Engineer: The target is the EthD domain-containing protein from Marchantia polymorpha: MVRRRVVLKLTGFVKRKEGMSFEEFDHHWTNNHGPLLASLPIFKEKLIKYSQIHVRQTDMNSSLSKGLPMMMGYDGIMEAYAEKMEDFVALFESEEYKSLVIPDEERFVDRSQFKMFIGYEEIHWDRDDDKSFSS

The starting minibinder is: DEEEAARRDDEGDAMVISILAQALPDMPDPEALKLIRKLLKRLKPKYPDLPDDVKNRVNRAESIIKKHERRQ

Predicted structure:
């Protein structure tokens, strides 16, 4: 039986600042930026979920990836989930985004190369959700 | 400081325009279009002095909106 979850999802492609090592980028993103967002009430209120995909260079350069049409040039992917477009707008118009989040991103992200798209996520299968419901 | 705050405010506005314009063809919303127009009205007088990447976001969003309005 197919389960469908329909939420708005913003997927953002993140590139680190010029001259920064991936390790420095990865450390800041995990230990500073993620917790910053989690500390802000408006982010917790407006976003159903926030997650980070950290692009490991060993995985991208592995023999298993050779010949595959890999999307290169980004160091990470952020994903944010909201009920409606107005939730994203409220976040990006907020004082917290402009005065706290943007300055932190400027420490480790090349914001000029950020790319994004918004769409609806449709989940046809999630084995872990089935397990969590069986308790 | 005031220049940095103004720049970040413009970047936030440009981000909102980009998000709403990108979604406009698939999720038409008169309130979203109204907000886009309000924010463009705020940014256009500053356009010559905006950073190139902010200019590019505004240009792309205007192209999407123009194409969308022609289809309506």
């Amino acid at each position: 039986m197919v389960r469908r979850r329909v939420v708005l999802k913003l997927t953002g492609f993140v590139k680190r600042k010029e001259g920064m090592s991936f390790e420095e980028f990865d450390h800041h993103w995990t230990n500073n930026h993620g917790p910053l967002l989690a500390s802000l009430p408006i982010f917790k209120e407006k976003l159903i979920k926030y997650s980070q995909i950290h692009v490991r260079q060993t995985d991208m350069n592995s023999s298993l990836s050779k010949g595959l049409p890999m999307m290169m040039g980004y160091d990470g992917i952020m994903e944010a989930y909201a009920e409606k477009m107005e939730d994203f707008v409220a976040l990006f118009e907020s004082e917290e985004y402009k005065s706290l989040v943007i300055p932190d991103e400027e420490r480790f992200v090349d914001r000029s190369q950020f790319k994004m798209f918004i769409g609806y996520e449709e989940i046809h299968w999630d084995r872990d959700d089935d397990k969590s419901f069986s308790s | 400081d005031e220049e940095e705050a103004a720049r970040r405010d413009d970047e936030g506005d440009a981000m909102v325009i980009s998000i709403l314009a990108q979604a406009l063809p698939d999720m038409p919303d008169p309130e979203a279009l109204k907000l886009i127009r309000k924010l463009l009205k705020r940014l256009k007088p500053k356009y010559p002095d905006l950073p190139d990447d902010v200019k590019n976001r505004v240009n792309r969003a205007e192209s999407i909106i123009k194409k969308h309005e022609r289809r309506q």

Analyst: All structures and binding outcomes here are predictions, with no measured affinities behind them.

Engineer: What does L20F/L39M do to the starting design?

Analyst: That candidate underperforms in silico. Binder L20, on helix 1, rests against target M85 and V89, while L39, on helix 2, only grazes target E93. The edited binder cannot be placed reliably. Phenylalanine may crowd the first site, but either edit could be responsible. The starting design remains the template.

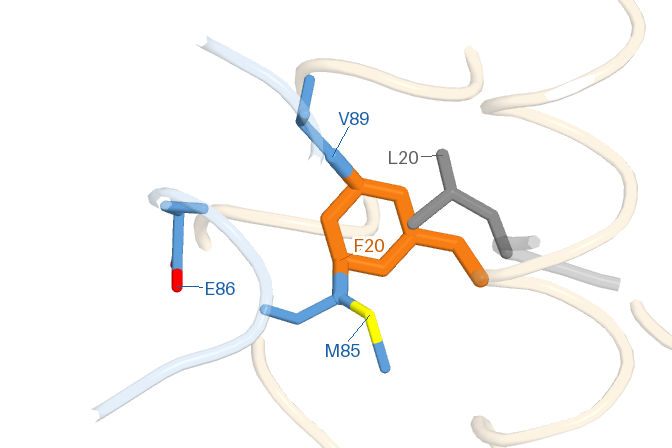
Binder edit L20F near target M85, E86 and V89, with the old side chain gray, the new one orange and target residues blue. Here and below, any dashes link polar atoms that lie close in one sampled model; only those that persist from model to model count as bonds in the text.

Engineer: And D53H, on helix 3?

Analyst: It is more likely to bind, by the model, and becomes the template. Aspartate and histidine both lie against target S112, so the contacts leave the gain unexplained. A ring may cover that surface better, or shedding the negative charge may help.

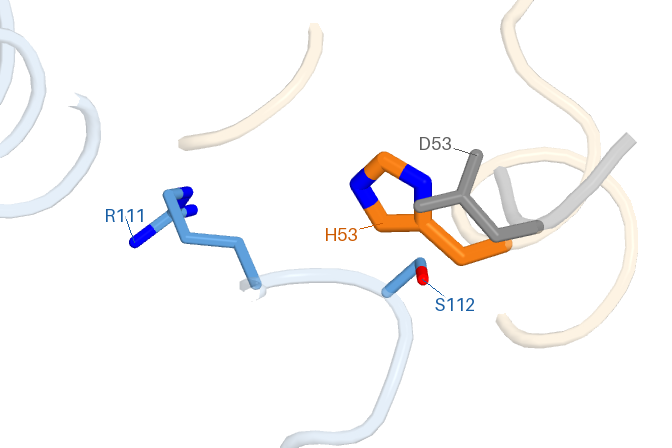
Binder edit D53H beside target R111 and S112.

Engineer: How does D9Y/H53L compare?

Analyst: It performs about the same in silico, so the template stays. On helix 1, binder position 9 gives up its salt bridge with target K98, but the tyrosine lies against that lysine and hydrogen-bonds to target E95. Leucine at 53 touches target R111 instead of S112. Both edits may be neutral, or they may cancel.

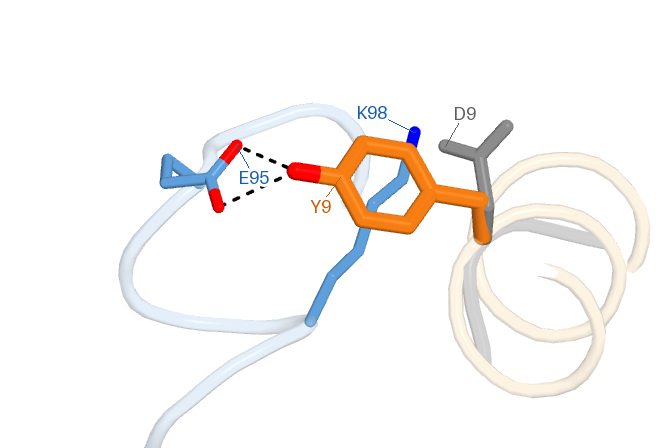
Binder edit D9Y with target E95 and K98.

Engineer: What about I19F, on helix 1?

Analyst: This is expected to be a weaker binder. Binder I19 sits among the target's hydrophobic M85, F92, M116 and I118. Phenylalanine keeps those neighbors and also reaches target L10 and F88. Extra contact need not mean better fit: the rigid ring may sit awkwardly here. We keep isoleucine.

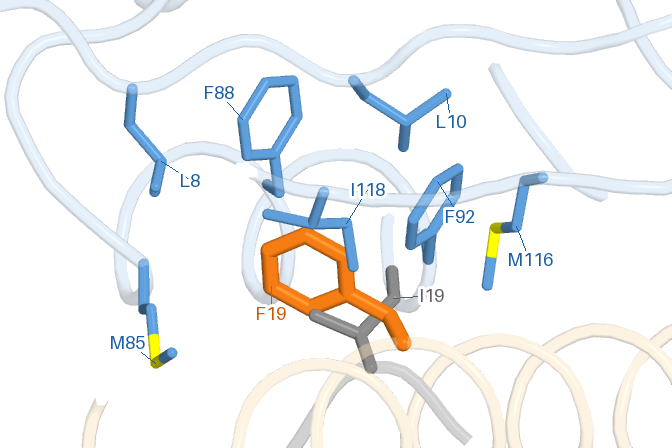
Binder edit I19F among target L8, L10, M85, F88, F92, M116 and I118.

Engineer: Suppose we make E11A on the same helix.

Analyst: The candidate is less likely to bind, by the model, and is set aside. Binder E11 forms a salt bridge with target R111, though it also lies near the negative target E106. With alanine, no dependable binding arrangement emerges. The attraction apparently matters more than the repulsion.

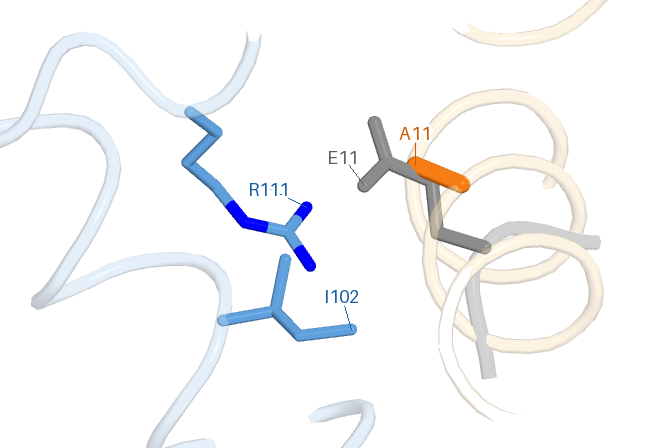
Binder edit E11A near target I102 and R111.

Engineer: What happens with G12A/I19M, both on helix 1?

Analyst: It outperforms the template by a wide margin in silico and replaces it. Binder G12 only brushes the target, whereas alanine settles against target Y97 and K98. Alanine also generally stabilizes helices. Methionine at 19 keeps target M85, F92 and I118, leaves M116, and adds F88 and V89, perhaps because it can flex where phenylalanine cannot. Binder Q22 and R57 gain hydrogen bonds to the backbone of target I118 and R111, respectively, while binder D13 loses its salt bridge with target K98. Neither edit can be credited separately.

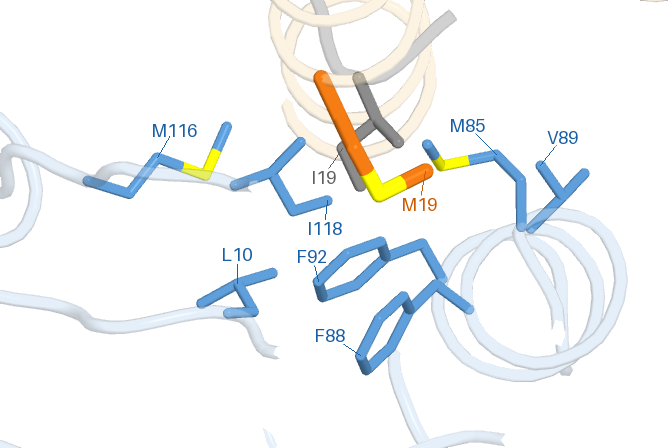
Binder edit I19M among target L10, M85, F88, V89, F92, M116 and I118.

Engineer: How does L35F fare, on helix 2?

Analyst: We expect a much weaker binder, so leucine stays. Binder L35 leans on target V89, but phenylalanine finds no lasting contact. Binder Q22 also loses its bond to target I118, and binder M27 leaves target Y120. The ring may disturb how the binder's helices sit together.

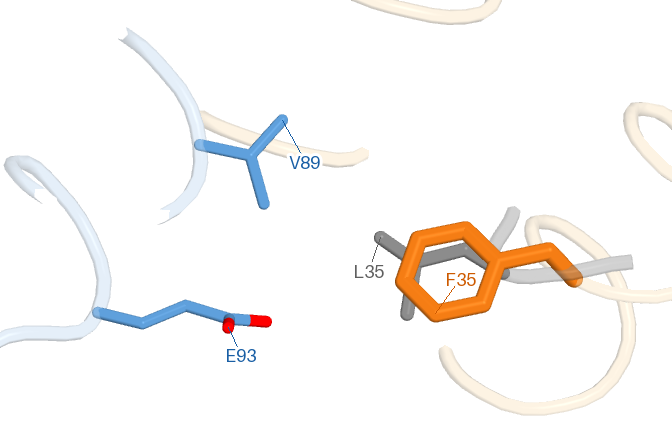
Binder edit L35F near target V89 and E93.

Engineer: And A12W/M15W, on helix 1?

Analyst: By the model, it is far less likely to bind. Binder A12 fits against target Y97 and K98, and binder M15 against target F92, F114 and M116. With the tryptophans, the prediction settles on no clear complex. They probably demand too much room, though one alone might be the problem. The template is unchanged.

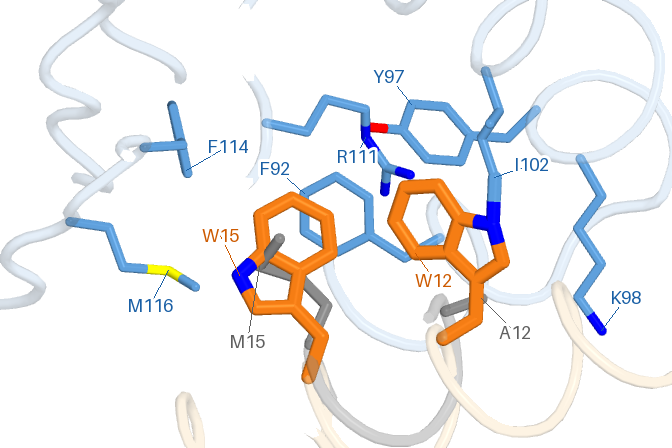
Binder edits M15W and A12W among target F92, Y97, K98, I102, R111, F114 and M116.

Engineer: What does S18K do on that helix?

Analyst: It underperforms badly in silico and is dropped. Binder S18 just skims target M116. Lysine makes no persistent contact, and the bond from binder Q22 to target I118 disappears. A long, charged side chain may be unwelcome beside this hydrophobic patch.

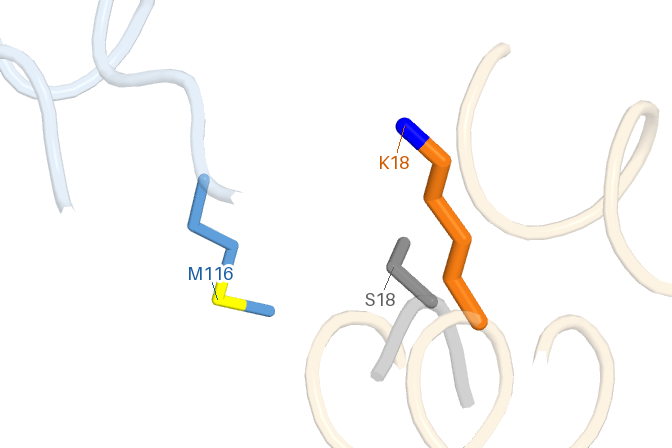
Binder edit S18K beside target M116.

Engineer: What about E11D?

Analyst: It is about as likely to bind as the template, by the model. The shorter aspartate still forms the salt bridge with target R111, suggesting that charge matters more than length here. The template keeps glutamate.

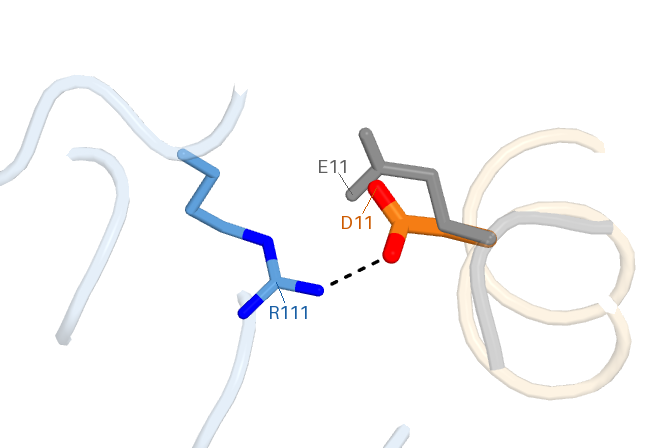
Binder edit E11D with target R111.

Engineer: And R7E, near the start of helix 1?

Analyst: That is expected to be a far weaker binder. Binder R7 pairs with target E106, whereas glutamate holds no stable contact, and binder Q22 loses its bond to target I118. Reversing the charge plausibly turns attraction into repulsion. Arginine stays.

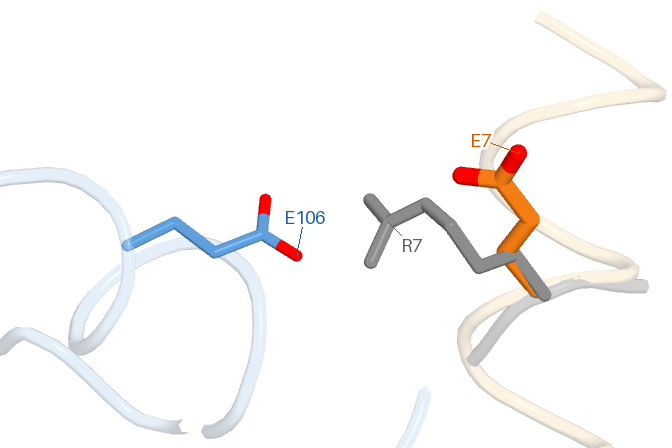
Binder edit R7E near target E106.

Engineer: How does M15F/L39F do?

Analyst: It underperforms in silico, leaving the template in place. Phenylalanine at binder position 15 meets the same target residues as methionine: F92, F114 and M116. At 39, a glancing touch on target E93 becomes a firmer one. Binder Q22 shifts its backbone bond from target I118 to M116. These contacts don't explain the decline or show which edit causes it.

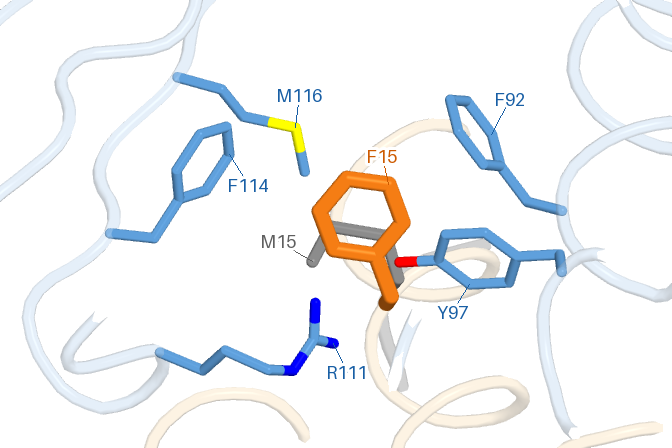
Binder edit M15F among target F92, Y97, R111, F114 and M116.

Engineer: And M15I alone?

Analyst: This candidate is expected to be a stronger binder and becomes the template. Isoleucine still touches target F92, F114 and M116. Binder Q22 now bonds to the backbone of both target M116 and I118, although binder R57 loses its bond to target R111. A compact, branched side chain may let the helix sit more snugly against the target's strand.

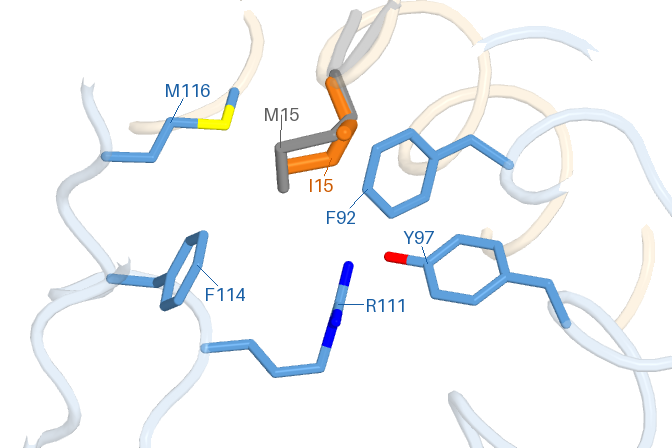
Binder edit M15I among target F92, Y97, R111, F114 and M116.

Engineer: What happens on helix 3 with H53Q/R57I?

Analyst: The model makes it less likely to bind, so neither edit is kept. Glutamine at 53 stays against target S112 and adds a hydrogen bond to its backbone. Binder R57 donates a hydrogen bond to the backbone of target F114, which isoleucine's side chain cannot do, and that contact vanishes. Binder L20 also leaves target V89. Losing arginine is a plausible cause, but it isn't tested alone.

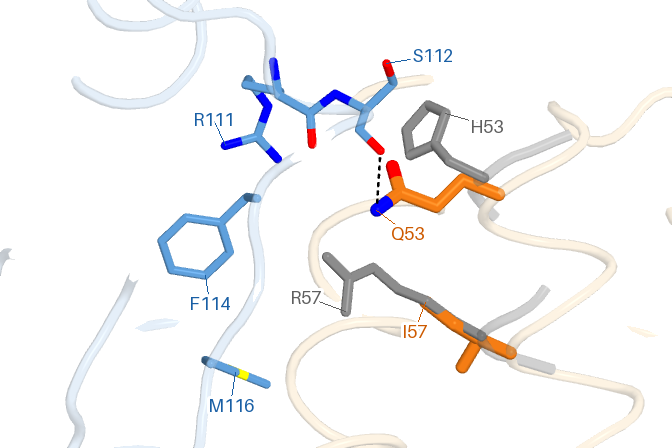
Binder edits H53Q and R57I near target R111, S112, F114 and M116.

Engineer: What does E11A do on this template?

Analyst: It underperforms heavily in silico and is discarded. The salt bridge with target R111 shrinks to a faint touch, and binder Q22 loses its bond to target I118. Together with the earlier alanine and aspartate candidates, this points to a need for negative charge here.

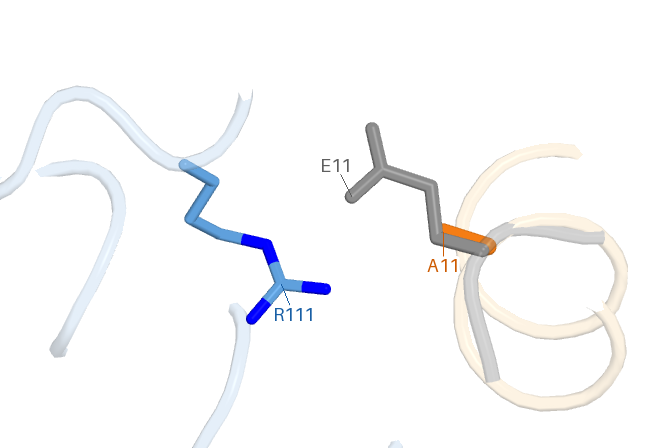
Binder edit E11A beside target R111.

Engineer: How about D9L/M27Q?

Analyst: It is much less likely to bind, by the model, and the template stands. Binder D9 pairs with target K98, while binder M27, in a loop, lies against target L8 and Y120. The candidate has no trustworthy docked position. Since D9Y/H53L tolerates losing that salt bridge, the polar replacement at 27 is suspect, though leucine at 9 could also be responsible.

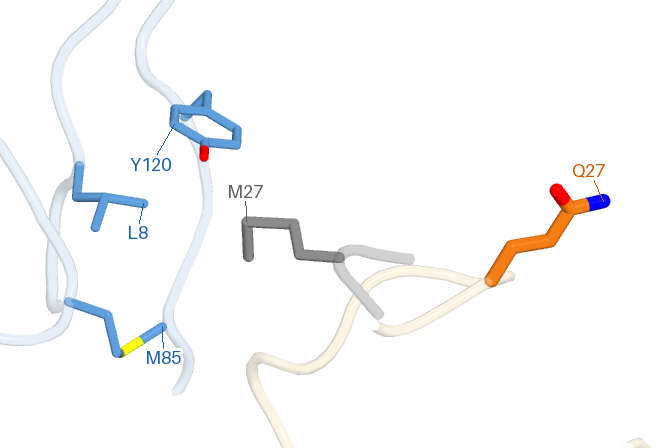
Binder edit M27Q, overlaid on the earlier design's pose, near target L8, M85 and Y120.

Engineer: And V16Y, on helix 1?

Analyst: A much weaker binder is expected, so valine stays. Binder V16 sits against V89 on a target helix. With tyrosine, the binder's placement becomes uncertain, possibly because the ring cannot fit between the helices.

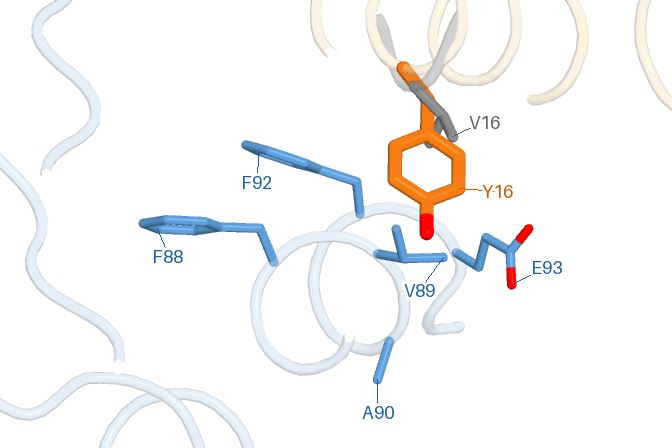
Binder edit V16Y, overlaid on the earlier design's pose, near target F88, V89, A90, F92 and E93.

Engineer: Which design comes out best?

Analyst: The template carrying G12A/M15I/I19M/D53H. It far outperforms the starting design in silico, with a confidently predicted interface. Its sequence is: DEEEAARRDDEADAIVISMLAQALPDMPDPEALKLIRKLLKRLKPKYPDLPDHVKNRVNRAESIIKKHERRQ

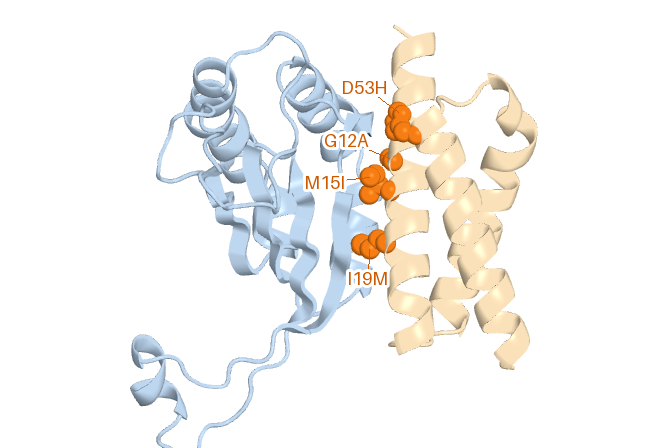
The final complex, with the target pale blue, the binder pale orange and side chains that differ from the start as orange spheres.

Engineer: So what does this target want from a binder?

Analyst: The predictions favor a helix presenting modest, nonaromatic hydrophobic side chains. Binder I15 covers target F92, F114 and M116, while binder M19 reaches target M85, F88, V89, F92 and I118. Binder V16, L20 and L35 gather around target V89, and a small A12 fits beside target Y97 and K98.

Around that core, they favor a positive charge at binder position 7 for target E106, and a negative one at 11 for target R111. Histidine beats aspartate at 53. The best design also has binder Q22 and R57 bonding to the target's backbone and binder M27 against target L8 and Y120, though their separate contributions are untested.

Avoid losing the charge at 11, reversing it at 7, or placing lysine at 18. Be wary of aromatic rings at binder positions 16, 19 and 35, and also at 12, 15, 20 and 39, where the evidence comes only from paired edits.